Editing an antibody against a Bradyrhizobium DUF6894 protein

The target is a DUF6894 domain-containing protein from Bradyrhizobium sp., possibly just one domain of it. The site spans a helix face and neighbouring strands and loops, mixing acidic and hydrophobic side chains.

Target sequence: MPRYFFNVYHDRALIDDEGEELPDKHTAWKEATMTTGQMLQSMDGSFLPGTEWRLEVTDEFANPLYVIHVIAEKPR

Starting antibody Fv: VH: QVQLQQPGSELVRPGASVKLSCKASGYTFIKIYFHWVKQRPGQGLEWIGNIYVKNGNTNYNEKFKRKATLTVDTSSNTAYMELSSLTSEDSAVYFCTVSGSEYWGQGTSVTVSS VL: DVVMTQTPLSLPVSLGDQASISCRSSQSLPPEQVFLYFHWYLQKPGQSPKLLIYKISRRASGVPDRFSGSGSGTDFTLKISRVEAEDLGVYFCSQRLDYLVTFGGGTKLEIK

Here is the predicted structure of the unmutated complex.
Amino acid sequence: MPRYFFNVYHDRALIDDEGEELPDKHTAWKEATMTTGQMLQSMDGSFLPGTEWRLEVTDEFANPLYVIHVIAEKPR
Amino acid sequence: QVQLQQPGSELVRPGASVKLSCKASGYTFIKIYFHWVKQRPGQGLEWIGNIYVKNGNTNYNEKFKRKATLTVDTSSNTAYMELSSLTSEDSAVYFCTVSGSEYWGQGTSVTVSS
Amino acid sequence: DVVMTQTPLSLPVSLGDQASISCRSSQSLPPEQVFLYFHWYLQKPGQSPKLLIYKISRRASGVPDRFSGSGSGTDFTLKISRVEAEDLGVYFCSQRLDYLVTFGGGTKLEIK
């Protein structure tokens, strides 16, 4: 079963070096979207407007497959 | 399916060393850690350390730095842990586990006996 | 050094009860890191530990939906909505910070 890695970039890079066994890259995309929602919720307000948050999915060979980029703005 | 094979038991003398093995099958070793865990009878789990298969880099629980030495043989997909200067405190079951601890060996029971 | 403290150490229950097990870290864990590396295990008598919950709240393969995990910061909880006989055993939490892994001391779920 392929292994996928979910790297997070916020105020620093957090490289996922354990990964998760998932049947295919479609399932890895579903996992990435769920992870993004849960991580933003778990920050409990520490994701401030004017900052960026990024999740990158790679396969076990470090090939990038997906990126989710979350940008928060405070309009004037 | 990943399987981790460990010998069932080892009987050793105080002061000696023992080298425990953990052979992985059904898995290609890329970007994984082997972890070793100690459990004394009736006690909790105690993390000993890990080794990154690709480059051999190790991390140890400070408590075990002078007790355990971790190595890996990538050609045989086998991780090793050597325990030195054995005492009765080292009598325990030793588990290996990989990759976020999804897969566990059945454990090796080490008995240190005079 | 992160210490994980589980409470209670022993949790006697009747079958069908709800059970709740707490795991507390000695320091606040970075949110993204704890999300990736906080797990729960169940060890039944005479067996190896088995992964039960990973990434705080994700059920491992074959784990029934009566198990749920939650938490953030320093406080993490495993809940069993209706305890069954196969749920008996010792539960361990774990975390990883800076490549170093720490297990909680364990909680024995047992019949009253």

Numbering runs sequentially along each chain, and antibody residues are marked heavy or light. All structures and outcomes here are model predictions, untested by experiment. Each trial is compared with the reference, the best design so far.

Would you expect light Gln33→Glu to destabilise the complex? No, stability likely stays about the same. This CDR-L1 residue still rests on target Leu14 and adds a salt bridge to target Arg12. Light Arg96 loses its bridge to target Glu18, however, which may offset the gain. The edit is not kept.

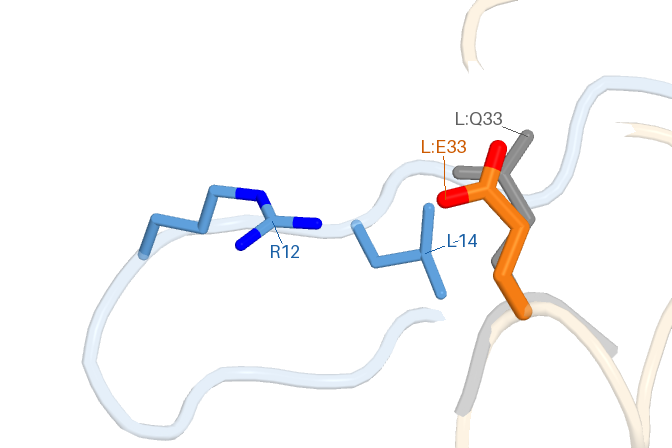
Light Gln33→Glu beside target Arg12 and Leu14, with the old side chain gray, the new one orange and target residues blue. In every panel, a dashed line is a polar contact in that particular model; the text counts only contacts that most of the models share.

What do light Phe35→Leu and light Tyr54→Asp do to binding? Predicted binding becomes far weaker, with no reliable placement of the antibody. In the reference, light Phe35 lies against target Thr35, Gln38 and Met39, while framework light Tyr54 hydrogen-bonds to target Glu20. A smaller contact on the helix, an acid facing an acid, or both could be responsible.

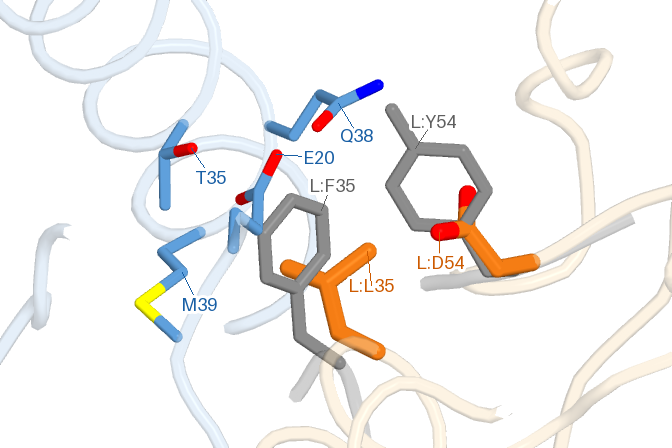
Light Phe35→Leu and Tyr54→Asp with target Glu20, Thr35, Gln38 and Met39.

Do heavy Ile30→Leu and light Phe35→Glu compromise recognition? Yes, severely in the prediction, which yields no dependable pose. Heavy Ile30 has no steady target contact, so suspicion falls on replacing the ring beside target Met39 with a charge. Neither edit is tested alone, though.

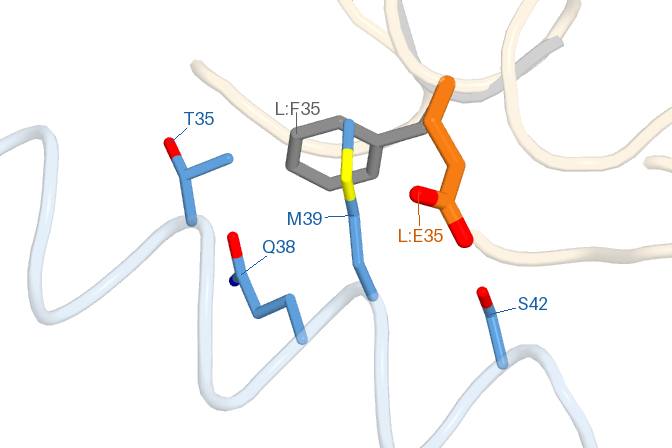
Light Phe35→Glu, overlaid on the reference pose, with target Thr35, Gln38, Met39 and Ser42.

Is light Arg58→Gln a gain-of-affinity edit? No, predicted affinity falls sharply and the binding pose becomes uncertain. This CDR-L2 arginine forms a salt bridge with target Glu31, leans on Met34 and hydrogen-bonds to Thr35 and Gln38. Glutamine probably lacks the charge and reach to do the same.

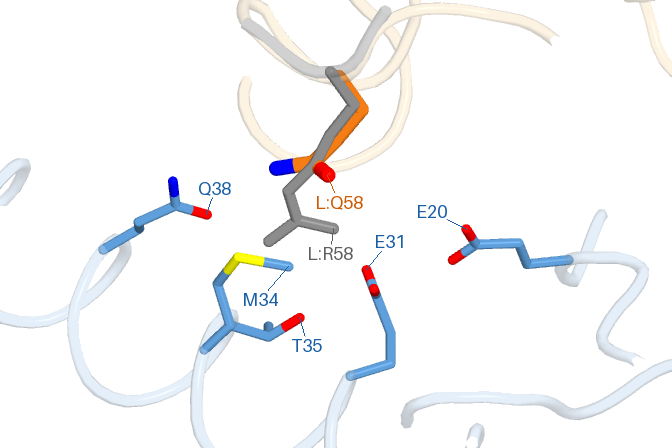
Light Arg58→Gln, overlaid on the reference pose, with target Glu20, Glu31, Met34, Thr35 and Gln38.

Would you expect light Gln33→Trp to destabilise the complex? No, stability is likely little changed. Tryptophan sits against target Leu14 just as glutamine does, suggesting room for bulk but no reward for it. The starting design remains the reference.

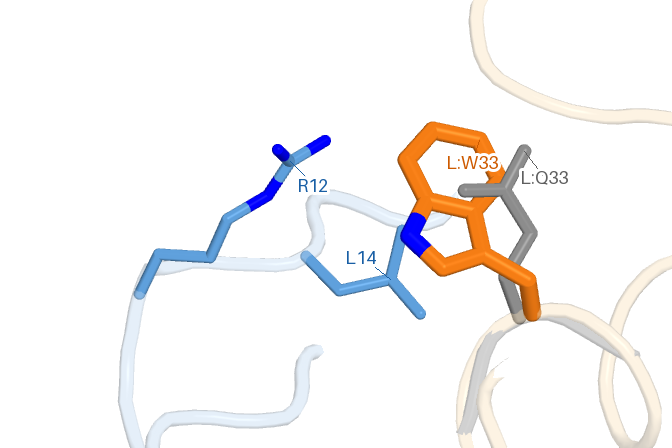
Light Gln33→Trp near target Arg12 and Leu14.

What consequence does light Glu32→Ser have? Binding is predicted to become much weaker, and the model cannot settle on a complex. The glutamate hydrogen-bonds to target His10 and lies against Met39. Serine is presumably too short to span those partners.

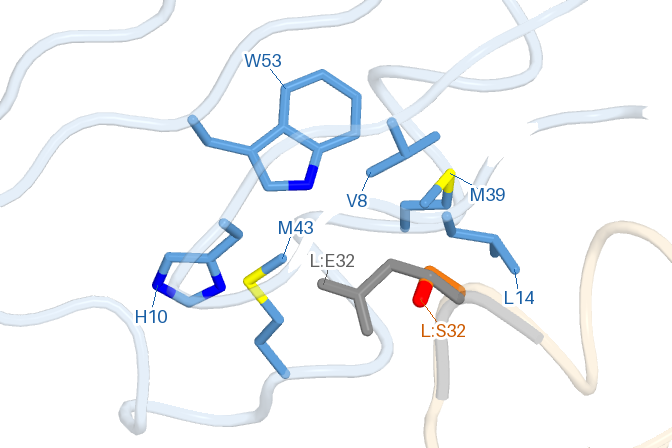
Light Glu32→Ser with target Val8, His10, Leu14, Met39, Met43 and Trp53.

Do heavy Lys31→Arg and light Arg58→Tyr compromise recognition? Yes, modelled recognition suffers, leaving no trustworthy pose. Heavy Lys31 contacts target Phe5 in the reference, and its replacement keeps the charge. Tyrosine at light 58 cannot form the salt bridge to target Glu31, a plausible cause, although either edit may contribute.

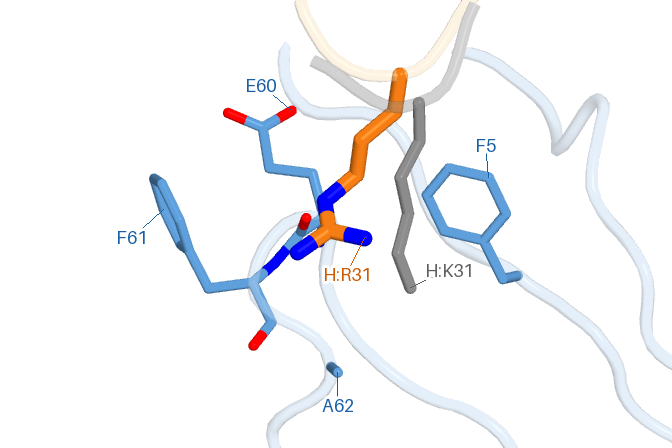
Heavy Lys31→Arg, overlaid on the reference pose, with target Phe5, Glu60, Phe61 and Ala62.

Do heavy Gly100→Ala and light Tyr99→Asn gain affinity? No, predicted affinity is essentially unchanged. The added methyl in CDR-H3 turns a glancing contact with target Glu18 into closer packing, while light 99 only grazes target Asp17 with either side chain. Heavy Lys31 slips off target Phe5. Neither edit is kept.

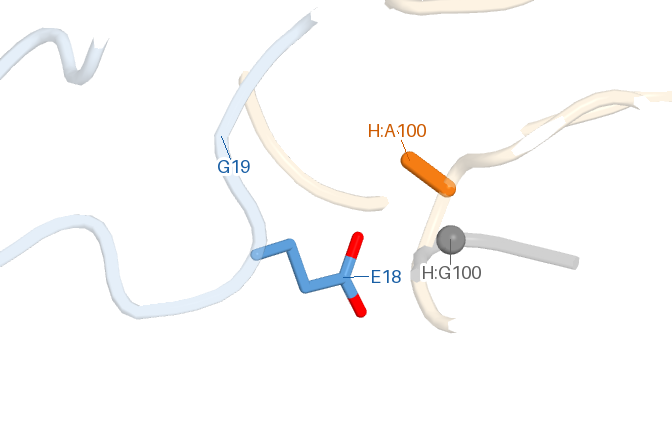
Heavy Gly100→Ala beside target Glu18 and Gly19.

Would you expect heavy Tyr33→Lys with light Gln33→Glu to destabilise the complex? No, the complex is likely stabilised. The CDR-H1 tyrosine hydrogen-bonds to target Asp17, whereas lysine keeps the packing there and forms salt bridges with both Asp17 and Glu18. Light Glu33 again pairs with target Arg12. Since that edit alone made little difference, the likely driver is the positive charge meeting an acidic loop. Both edits enter the reference.

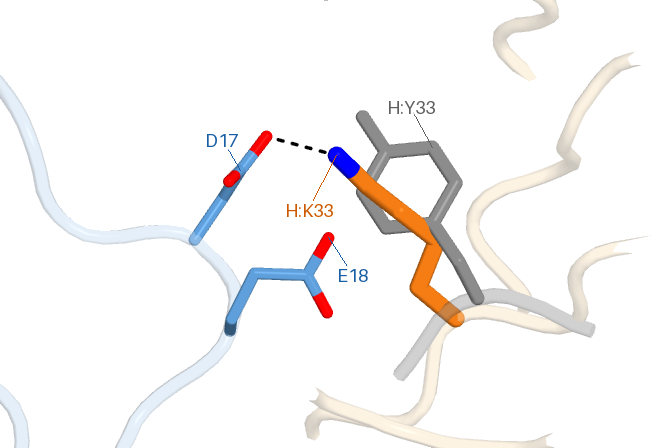
Heavy Tyr33→Lys with target Asp17 and Glu18.

What does heavy Phe29→Tyr do to binding? Predicted binding becomes stronger. The phenylalanine touches target Arg3 and Glu60, yet the tyrosine makes no steady target contact. Elsewhere, heavy Tyr52 engages target Asp17 and light Tyr37 bonds to the backbone of target Ile15, while hydrogen bonds to target Asp16 and Glu18 are lost. The benefit may be indirect, as the contacts do not clearly explain it. This design becomes the reference.

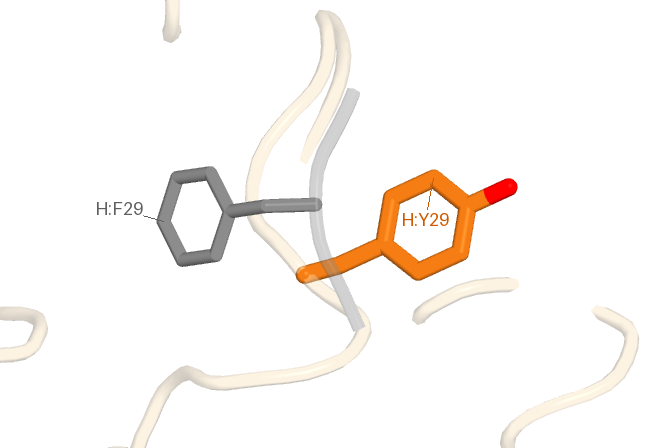
Heavy Phe29→Tyr, with the Phe29 antibody overlaid on the variant's pose and no target residue close enough to draw.

Do heavy Ser99→His and light Arg58→His compromise recognition? Yes, predicted recognition deteriorates badly, and no convincing pose emerges. Heavy Ser99 only brushes target Arg3 and Glu18, while light Arg58 holds target Glu31 and Gln38. A short, mostly neutral histidine seems a poor substitute for arginine, but added bulk at heavy 99 could also matter.

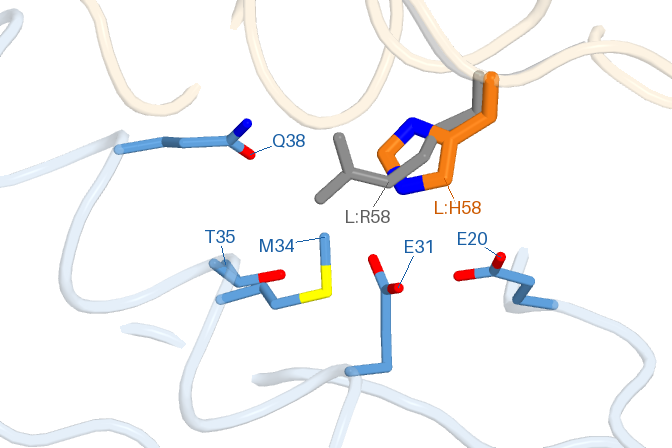
Light Arg58→His, overlaid on the reference pose, with target Glu20, Glu31, Met34, Thr35 and Gln38.

Do light Pro31→Tyr and light His39→Tyr improve affinity? No, they reduce predicted affinity. The proline sits against target Ser42 and Met43. Its replacement keeps Met43 and hydrogen-bonds to target His10, but light Glu32 loses its own bond to that histidine. Light 39 also gives up its hydrogen bond to target Glu18. Either loss could explain the decline.

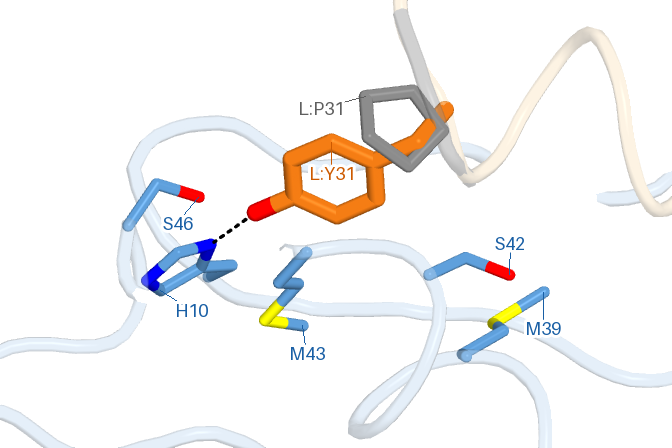
Light Pro31→Tyr with target His10, Met39, Ser42, Met43 and Ser46.

Would you expect heavy Lys31→Phe and heavy Ser99→Asp to destabilise the complex? Yes, it is likely destabilised. The lysine skims target Phe5, Asp59, Glu60 and Ala62, whereas phenylalanine finds no lasting contact. The aspartate, like the serine, only grazes target Arg3 and Glu18. Together the edits make the antibody more negative near target acids, which may be the cost.

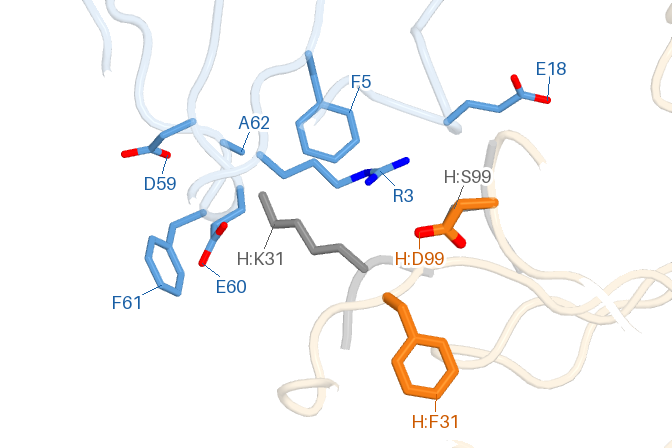
Heavy Lys31→Phe and Ser99→Asp with target Arg3, Phe5, Glu18, Asp59, Glu60, Phe61 and Ala62.

What consequence does light Tyr37→Asn have? Binding is expected to become far weaker. The tyrosine hydrogen-bonds to the backbone of target Ile15 and Asp17 and to the Asp17 side chain, and it lies against Glu18. Asparagine holds none of these contacts, and light His39 also lets go of target Glu18. A shorter polar group apparently cannot reach this loop.

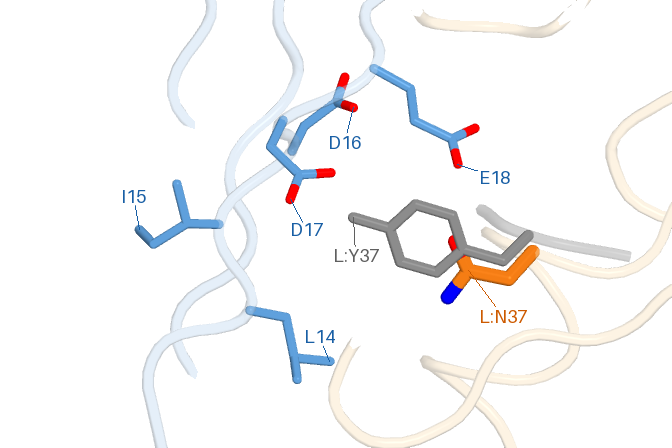
Light Tyr37→Asn with target Leu14, Ile15, Asp16, Asp17 and Glu18.

Does heavy Lys31→Arg by itself compromise recognition? Yes, predicted recognition worsens. Arginine packs more closely than lysine on target Phe5 and Glu60, and heavy Tyr29 gains hydrogen bonds. But heavy Tyr52 leaves target Asp17, and light Tyr37 loses the backbone of target Ile15. Better contact at the edge may come at the expense of the acidic loop.

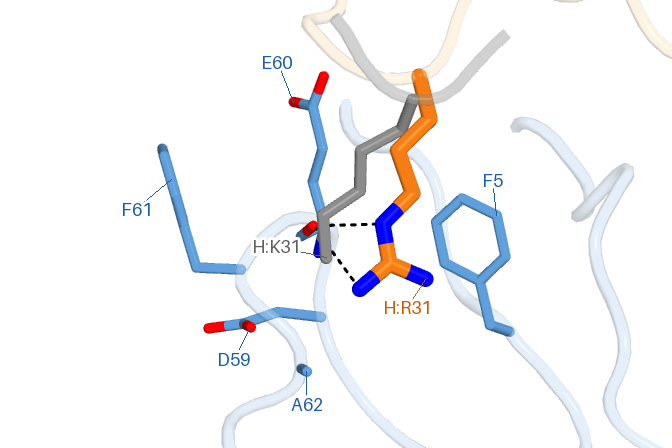
Heavy Lys31→Arg with target Phe5, Asp59, Glu60, Phe61 and Ala62.

Is light Ser57→Gln a gain-of-affinity edit? No, modelled affinity drops. Both side chains merely brush target Gln38, so the local contact does not explain it. Farther away, light Glu32 loses a hydrogen bond to target Trp53 and light Leu36 parts from target Met39, hinting at a shift in the fit of CDR-L1.

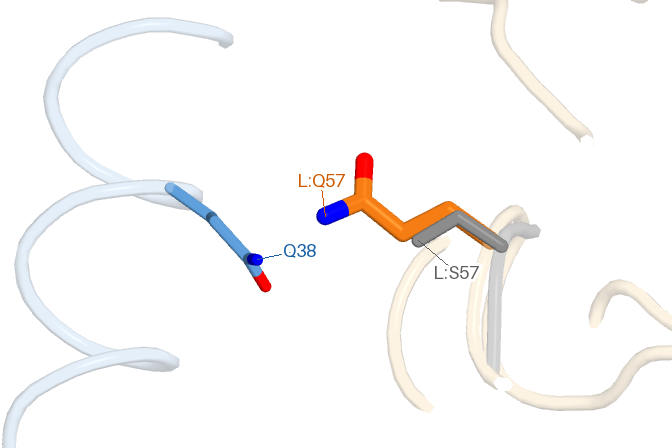
Light Ser57→Gln beside target Gln38.

The best design overall carries heavy Phe29→Tyr, heavy Tyr33→Lys and light Gln33→Glu. It is predicted to bind far better than the start, although confidence in its interface is only moderate.

Final design: VH: QVQLQQPGSELVRPGASVKLSCKASGYTYIKIKFHWVKQRPGQGLEWIGNIYVKNGNTNYNEKFKRKATLTVDTSSNTAYMELSSLTSEDSAVYFCTVSGSEYWGQGTSVTVSS VL: DVVMTQTPLSLPVSLGDQASISCRSSQSLPPEEVFLYFHWYLQKPGQSPKLLIYKISRRASGVPDRFSGSGSGTDFTLKISRVEAEDLGVYFCSQRLDYLVTFGGGTKLEIK

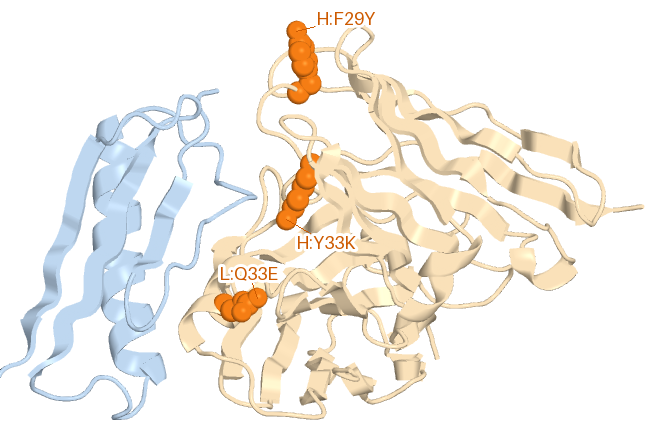
The whole final complex, with the target pale blue, the antibody pale orange and the changed side chains as orange spheres.

The predictions favor positive charges and long hydrogen-bond donors against this target's acids. Heavy Lys33 and light Tyr37 hold the loop at target Asp17 and Glu18, supported by heavy Tyr52, light His39 and light Arg96. Light Tyr54 and Lys55 meet target Glu20, and light Arg58 reaches target Glu31 on the helix. Around target Met39, the models favor the long acid of light Glu32, which bonds to target His10 and Trp53, alongside hydrophobic light Phe35 and Leu36, though the evidence for the phenylalanine comes only from paired edits.

Light 33 tolerates varied side chains, while heavy 29 does better with tyrosine than phenylalanine for unclear reasons. The predictions argue against shortening light Glu32 or Tyr37, removing the charge of light Arg58, and enlarging the peripheral heavy Lys31 or light Ser57. A new contact at the edge appears to be worth little if it loosens the hold on the acidic loop or the helix.